The binder covers a patch on the POTRA domain of the cell division protein FtsQ from Thioalkalivibrio sp. Two helices rich in charged residues form much of this surface, alongside loops that present a histidine, a proline and a tryptophan.

Target sequence: LPIGSIQITGEPRHADTDAILERVRAHAPGFVGTDLEVLREELQAMPWVDAVQLRRRWPDTLEVHVTEP

The starting design is an antibody Fv: VH: EVQLVQSGAEVKKPGESLKISCQAFGYSSTSYAIEWIRQMPGQGLEWIGLIKLERLKANYNENFKGQATLSADKSSSTAYLQWSSLKASDTAMYFCARNSGEPGYSEILHYWGQGTMVTVSS VL: DVVMTQTPLSLPVTPGEPASISCTSGQSLLYSSGNSYLHWYLQKPGQSPKLLIYKASNRVSGVPDRFSGSGSGTDFTLKISRVEAEDVGVYFCSQRLLNTVTFGQGTKLEIK

Modelled complex:
């Protein structure tokens, strides 16, 4: 089952939200099958991302809460 | 305006270790990542990795894991590149770089240091 | 890693003539936003690289308008409408799709 939507929260001012979306699409092959800890670590490797909280929102939404430094 | 000032050139022998520095000046730099790129003589650019100054977390190009170690001193806005057991093939110009900090441009390397030449020879 | 291929690798040009450099990526750099995350740098002799063009077609402030970037997805072009002596150096394209930065091999622009 593919991810139907990606919702970015935390109102990032500096982090590139388009880049966040593309990282999610590249590292998350499906909604149920995605290892959220691996994805979280990949997102936290981005230059302006300090911390990320990931949550599944049924039926197919992945919430990405971004904390910047 | 942002400036990145790197430590001076070094001449090393194979098997020795390296530690070079990159200090950021201008605007607040403590929230940024410092990235490292090397350029072997007459060759292109290779990305080594980055270090985030806030939490001092480093991320590496897989090709350089086990060789390169990135660290920083947040209080002085200084990043360090350490290289264990140098080989002649590690002879290169080593650059530090960072983004501008402007919204939406955080992954683009706007500012570059002057480079540190490292020569490894017997 | 995303492989970036530049052509030509050597580009001798007569002053005042146009120049064109191609960069091809092994994977699409087109994001869902419509932006292609491809950047161009110039390294003048003895200097550090400097950013010229970001996100395929946007000139950095202070870069002359004779420089232009175009392309999307996997195929990108940097054009110089009239080459000047100060344009000599090595041009690199670059990307960071999956947290790893890669560069093209470089194109050395020289005055004939």
């Amino acid at each position: 089952l593919p991810i139907g939507s990606i919702q970015i929260t935390g109102e990032p001012r500096h982090a590139d939200t388009d880049a966040i979306l593309e990282r999610v699409r590249a590292h998350a092959p499906g909604f149920v099958g995605t290892d959220l800890e691996v994805l979280r670590e990949e997102l936290q490797a981005m230059p302006w991302v300090d911390a990320v909280q990931l949550r599944r929102r049924w039926p197919d939404t992945l919430e990405v809460h971004v904390t910047e430094p | 305006e942002v400036q990145l000032v790197q430590s001076g050139a070094e001449v090393k022998k194979p098997g020795e270790s390296l530690k070079i520095s990159c200090q950021a000046f201008g605007y607040s730099s403590t929230s940024y990542a410092i990235e490292w790129i090397r350029q072997m003589p007459g060759q292109g650019l290779e990305w080594i990795g980055l270090i985030k100054l806030e939490r001092l977390k480093a991320n590496y190009n897989e090709n350089f894991k086990g060789q390169a170690t990135l660290s920083a001193d947040k209080s002085s806005s200084t990043a360090y590149l350490q290289w264990s057991s140098l080989k002649a093939s590690d002879t290169a110009m080593y650059f530090c770089a960072r983004n501008s900090g402007e919204p939406g441009y955080s992954e683009i390397l706007h500012y570059w240091g002057q480079g540190t030449m490292v020569t490894v020879s017997s | 890693d995303v492989v970036m291929t530049q052509t030509p690798l050597s580009l001798p040009v007569t002053p005042g003539e146009p120049a064109s450099i191609s960069c091809t990526s092994g994977q699409s750099l087109l994001y869902s936003s419509g932006n292609s995350y491809l950047h161009w740098y110039l390294q003048k002799p003895g200097q550090s690289p400097k950013l010229l063009i970001y996100k395929a077609s946007n000139r950095v402030s202070g870069v002359p308008d004779r420089f232009s970037g175009s392309g999307s997805g996997t195929d990108f072009t940097l054009k110089i409408s009239r080459v000047e002596a100060e344009d000599v150096g090595v041009y690199f394209c670059s990307q960071r799709l999956l947290n790893t930065v890669t560069f093209g091999q470089g194109t050395k622009l020289e005055i004939k």

All structures and binding outcomes here are computed, and none has been measured in an experiment. Numbering runs sequentially along each chain. Binder residues are marked VH or VL, and unmarked residues belong to the target.

The first candidate combines VL L30→I, at a residue that grazes E22, with VL S33→T, at one that touches and hydrogen-bonds to D18. Predicted binding is about the same, so the start remains the working design. Threonine keeps both interactions, probably because it retains a hydroxyl, while isoleucine makes no lasting contact.

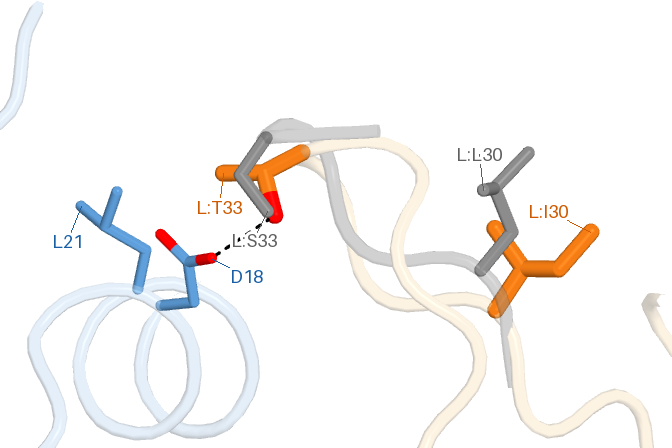
VL S33→T and VL L30→I near D18 and L21, with old side chains gray, new ones orange and target residues blue. Each close-up shows one of several predicted models, with close polar atoms joined by dashes; the description keeps to bonds found in a majority of the models.

Next come VH S106→D and VL R96→S. The original serine rests on W48, and the arginine lies near the similarly charged R23. The calculation strongly disfavors the pair and cannot place the binder reliably. Aspartate might be repelled by nearby D16, but either mutation could be responsible.

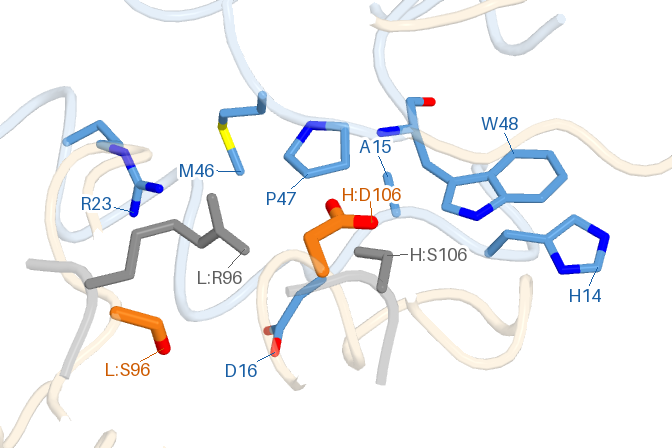
VH S106→D and VL R96→S laid onto the earlier pose, near D16, R23 and W48.

VH E107→H replaces a CDR-H3 glutamate that forms a salt bridge with R23 and lies against P47. Predicted binding is weaker. With no dependable pose the cause is uncertain, though a bulky ring may fit poorly here.

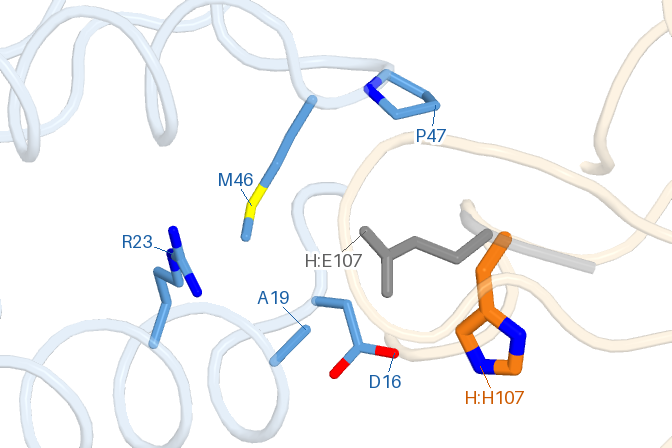
VH E107→H among D16, R23 and P47.

Another candidate pairs VH K52→R with VH H110→Y. The lysine hydrogen-bonds to the backbone of Q44, M46 and V49 and touches A45 and P47, while the histidine has no regular contact. Predicted binding hardly moves, and neither mutation is kept. Arginine retains only the Q44 bond, and tyrosine stays disengaged. Gains elsewhere, including a bond from the VL L98 backbone to R23, may compensate.

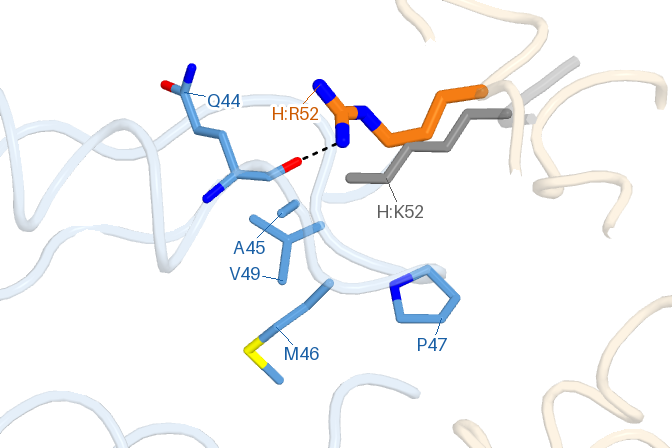
VH K52→R beside Q44, M46 and V49.

VH N99→E alters a hydrogen-bond partner of W48, and VH E107→Q neutralizes the salt-bridge partner of R23. The combination is disfavored by the calculation. Its placement is uncertain, but moving a negative charge toward the largely nonpolar P47 and W48 could be costly.

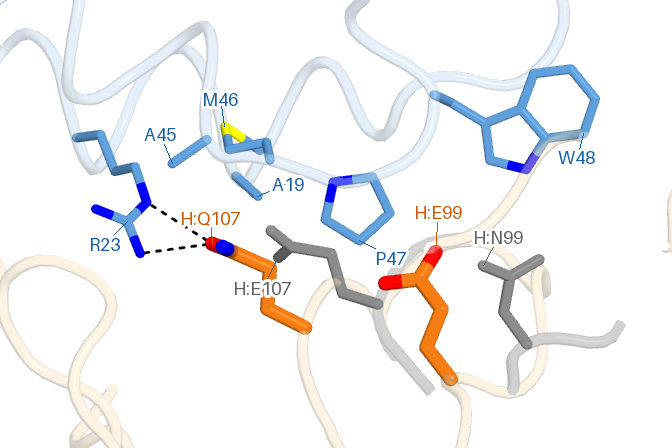
VH N99→E and VH E107→Q near R23, P47 and W48.

VH Y105→P, at a residue with no consistent target contact, comes with VL R96→Y, at the arginine near R23. Predicted binding weakens, and no clear pose emerges. Proline could distort CDR-H3, or the arginine may do more than its contacts suggest.

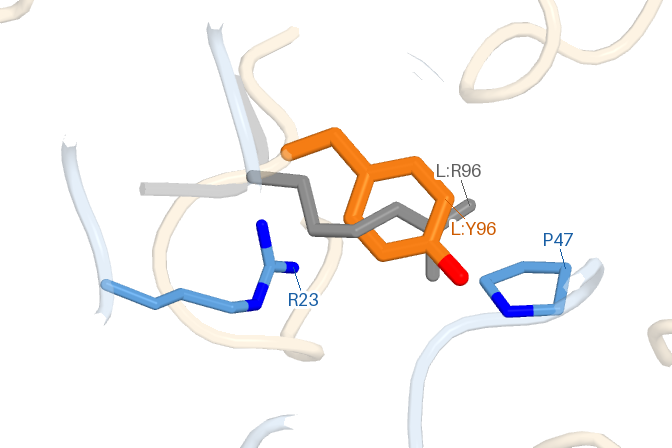
VL R96→Y with R23 and P47.

VH R55→Y and VH E107→W put aromatic rings in place of the salt-bridge partners of D50 and R23, respectively. Predicted binding is much weaker. The binder has no trustworthy placement, and losing the D50 pairing or crowding the space beside P47 are both plausible causes.

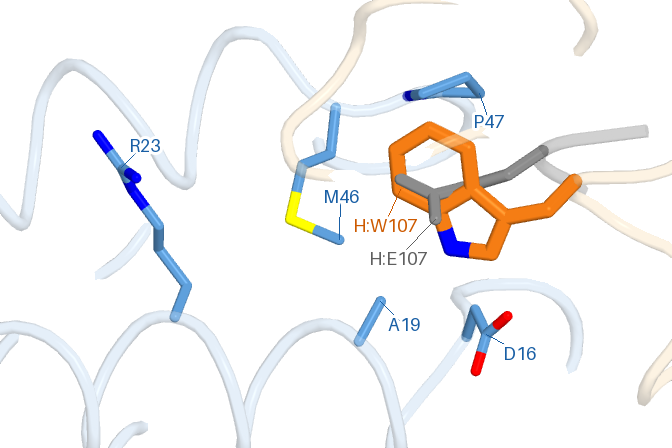
VH E107→W near R23, M46 and P47.

The next candidate carries VH S106→T, VL Y31→T and VL N99→Y. The serine touches W48, the tyrosine covers D18, A19 and E22, and the asparagine hydrogen-bonds to R23 and E42. The calculation finds little difference, so the start is retained. VH T106 touches H14 and W48, VL T31 hydrogen-bonds to D18, and VL Y99 lies on E42. These contacts may roughly balance the lost hydrogen bonds.

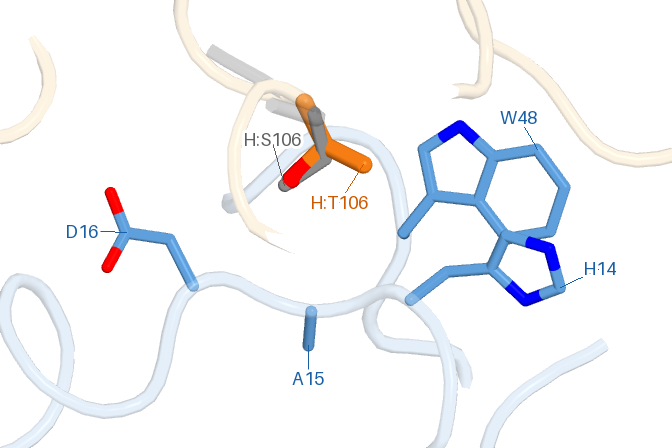
VH S106→T beside H14, D16 and W48.

VH A33→I enlarges a residue sitting against P47, while VL R96→I removes the positive charge near R23. This candidate is heavily disfavored by the calculation and lacks a reliable pose. Branched isoleucine may not fit where a methyl group meets P47, although the arginine's loss could matter as much.

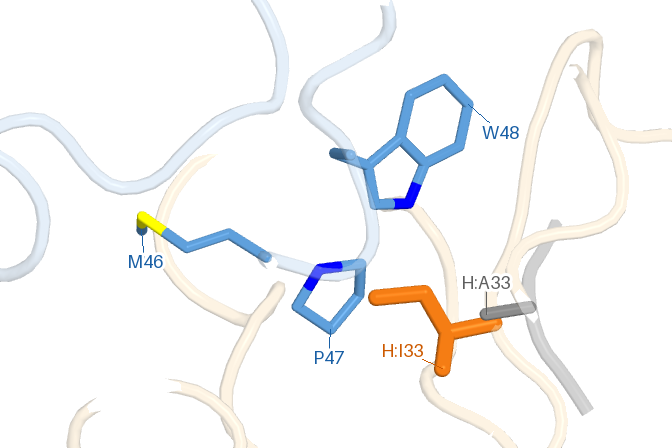
VH A33→I laid onto the earlier pose, by M46, P47 and W48.

VL Y31→F removes the hydroxyl from the ring over D18, A19 and E22, and VL L98→F replaces a leucine touching A26 and H27. Predicted binding is stronger, and this becomes the working design. VL F31 keeps the same packing, whereas VL F98 only skims the target. The VL R96 backbone gains a hydrogen bond to R23 and VL N99 reaches M46, so the benefit may come from CDR-L3 settling differently.

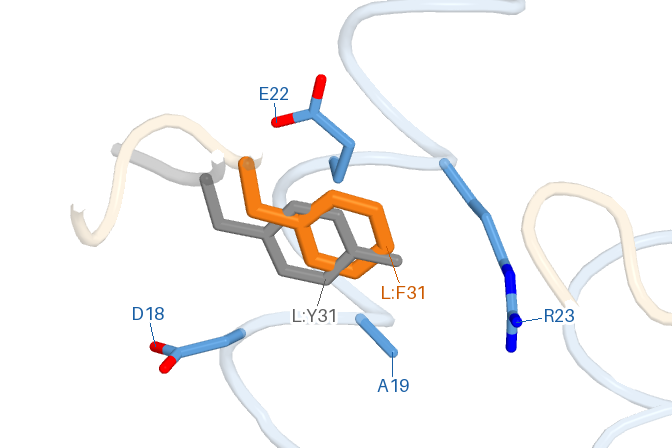
VL Y31→F over D18, A19 and E22.

On that background come VH S31→R, the reversion VL F98→L, and VL N99→W. The serine touches W48, and the phenylalanine makes only glancing contacts. The asparagine bonds to R23 and the E42 backbone while touching A45 and M46. The calculation favors the set, and all three are carried forward. Arginine keeps W48 and bonds to the P69 backbone. Leucine meets R23 and H27, with a backbone bond to R23, and tryptophan lies on E42 and A45 and bonds to E42. Longer reach at both edges of the patch may help, but the contributions cannot be separated.

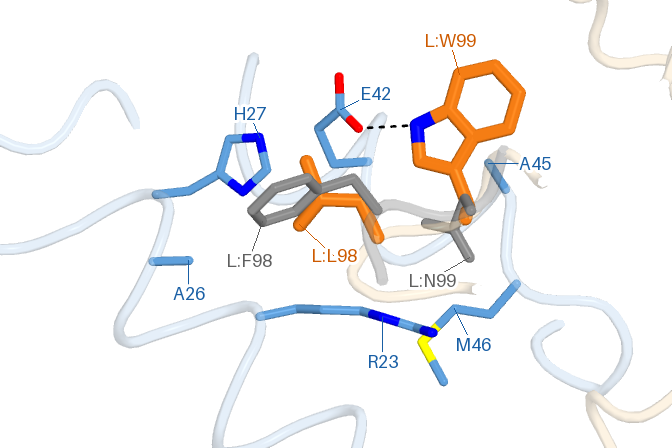
VL N99→W and VL F98→L near R23, H27, E42 and A45.

VH A33→F, VH K52→H and VL F31→L change the alanine on P47, the lysine bonded to the target backbone, and the ring over D18, A19 and E22. Predicted binding is far weaker. The pose shifts, histidine touches only A45, and leucine misses A19, while contacts with W48 and P69 are lost elsewhere. Added bulk at P47, together with the missing backbone bonds, probably displaces the binder.

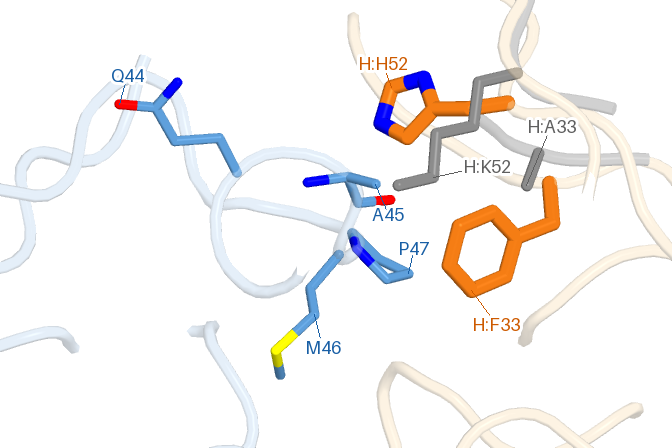
VH K52→H and VH A33→F near A45 and P47, with the old binder laid onto the new pose.

VL F31→Y restores the hydroxyl on the ring covering D18, A19 and E22, and VL R96→H replaces the arginine whose backbone bonds to R23. The calculation disfavors this by a wide margin and yields no convincing pose. Since the start accommodates that tyrosine, histidine is the likelier cause.

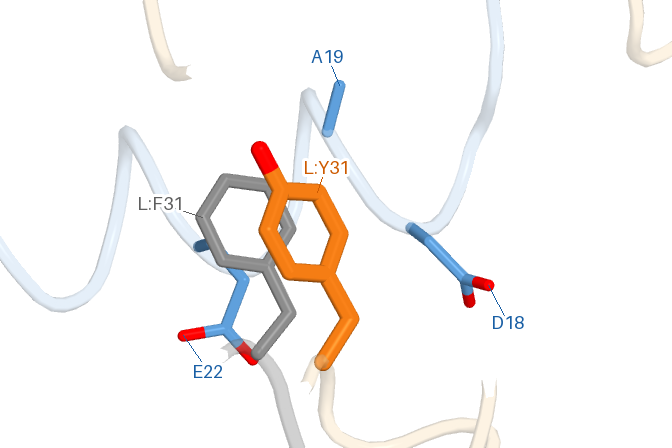
VL F31→Y with D18, A19 and E22.

VH E54→V, VH S106→F and VL S32→H are tried together. The glutamate touches P69, VH S106 rests on W48 and bonds to the H14 backbone, and VL S32 bonds to E22. Predicted binding weakens sharply. Valine keeps P69, but histidine loses E22. Phenylalanine meets H14 and W48, while VH R31, VH Y32 and VH N99 each lose an interaction with W48, suggesting that the new ring disturbs the fit around it.

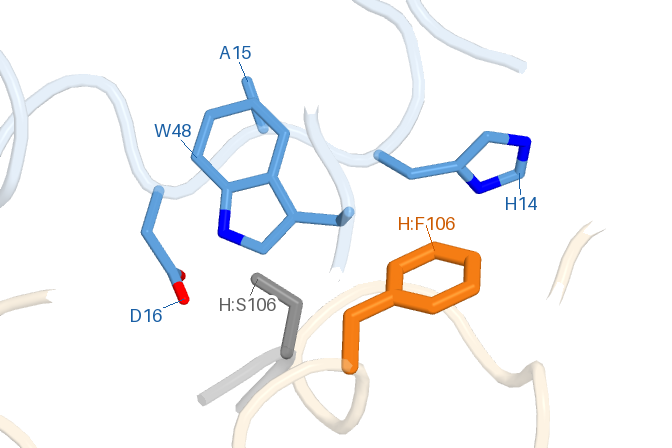
VH S106→F beside H14 and W48.

VH E107→A trims the glutamate that pairs with R23 and touches P47, and VL Y37→S shortens a tyrosine that touches and bonds to D16. The pair is favored by the calculation and joins the working design. Alanine contacts D16, and serine has no persistent partner. VH L50 now meets P47 in place of VH A33 and VH K52, and VH P103 reaches H14. The salt bridge appears dispensable here, and smaller side chains may ease the fit, though the contacts do not clearly explain the gain.

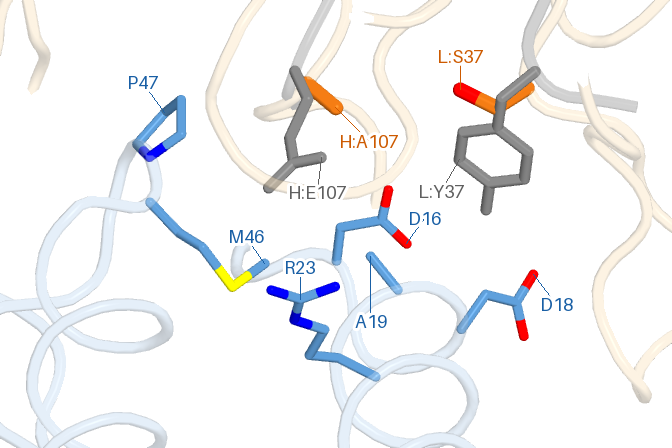
VH E107→A and VL Y37→S near D16, R23 and P47.

The following candidate has VH K52→F, VH G101→Q and VL F31→H. The lysine bonds to the backbone of Q44, M46 and V49, the glycine backbone bonds to H14, and the phenylalanine covers D18, A19 and E22. Predicted binding is much weaker, with no reliable placement. A phenyl ring cannot replace the lysine's hydrogen bonds, which may be part of the reason.

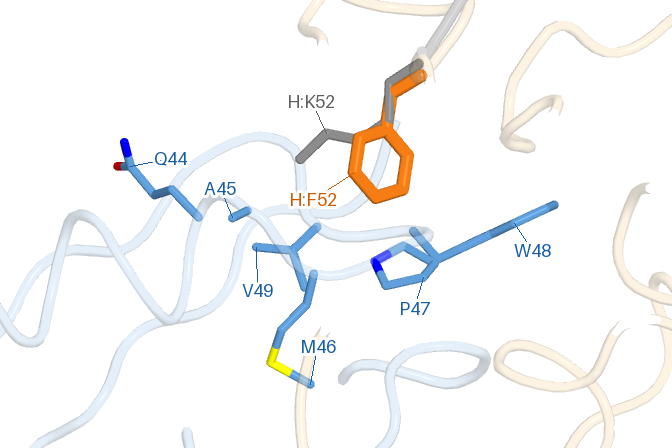
VH K52→F laid onto the earlier pose, beside Q44, M46 and V49.

VL N35→L replaces a hydrogen-bond partner of D18, and VL L97→I alters a residue that brushes A19. The calculation disfavors them. Both new side chains make only faint contact, and exchanging a polar partner of D18 for a hydrocarbon is the likely cost.

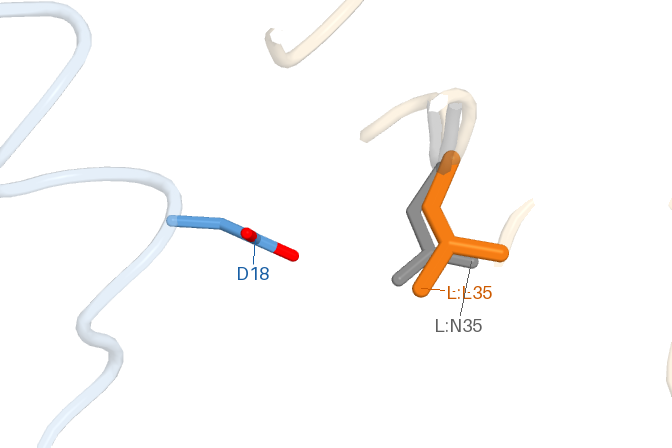
VL N35→L next to D18.

VH S106→G removes the side chain from the serine that bonds to the H14 backbone and rests on W48. Predicted binding is stronger, and the mutation is kept. The glycine backbone hydrogen-bonds to W48, VH A33 and VH K52 return to P47, and VH R31 regains its bond to P69, although VH P103 leaves H14. Glycine's small size and flexibility probably let the loop settle against W48.

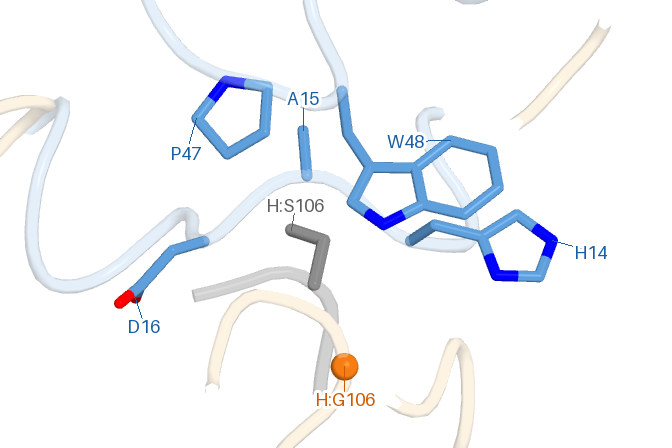
VH S106→G with H14, P47 and W48.

This working design is the best overall, with a confidently modelled interface and much stronger predicted binding than the start. It carries VH S31→R, VH S106→G, VH E107→A, VL Y31→F, VL Y37→S and VL N99→W.

Final sequence: VH: EVQLVQSGAEVKKPGESLKISCQAFGYSSTRYAIEWIRQMPGQGLEWIGLIKLERLKANYNENFKGQATLSADKSSSTAYLQWSSLKASDTAMYFCARNSGEPGYGAILHYWGQGTMVTVSS VL: DVVMTQTPLSLPVTPGEPASISCTSGQSLLFSSGNSSLHWYLQKPGQSPKLLIYKASNRVSGVPDRFSGSGSGTDFTLKISRVEAEDVGVYFCSQRLLWTVTFGQGTKLEIK

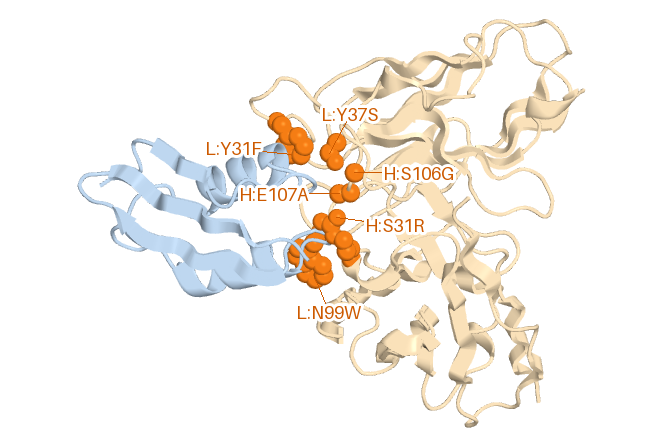
The final complex, with the target pale blue, the binder pale orange and side chains that differ from the start as orange spheres.

The predictions favor an interface built around P47 and W48. VH R31, VH Y32 and VH N99 surround the tryptophan, while small VH A33 meets the proline. Glycine at VH 106 is the only gain isolated by a single mutation, and alanine at VH 107 is favored alongside serine at VL 37. Nearby, the favored designs keep a long hydrogen-bond donor at VH 52 for the target's exposed backbone, and VH R55 opposite D50.

Along the helices, the predictions favor phenylalanine at VL 31 over A19, polar partners for D18 at VL 33 and VL 35, and hydrophobic VL L98 and VL W99 against M46. They argue against rings at VH 52, VH 106 and VH 107, and against added bulk at VH 33, although most of that evidence comes from combined mutations. VL R96 is never changed alone, but every candidate replacing it is disfavored, so it is worth keeping despite the positive charge of R23.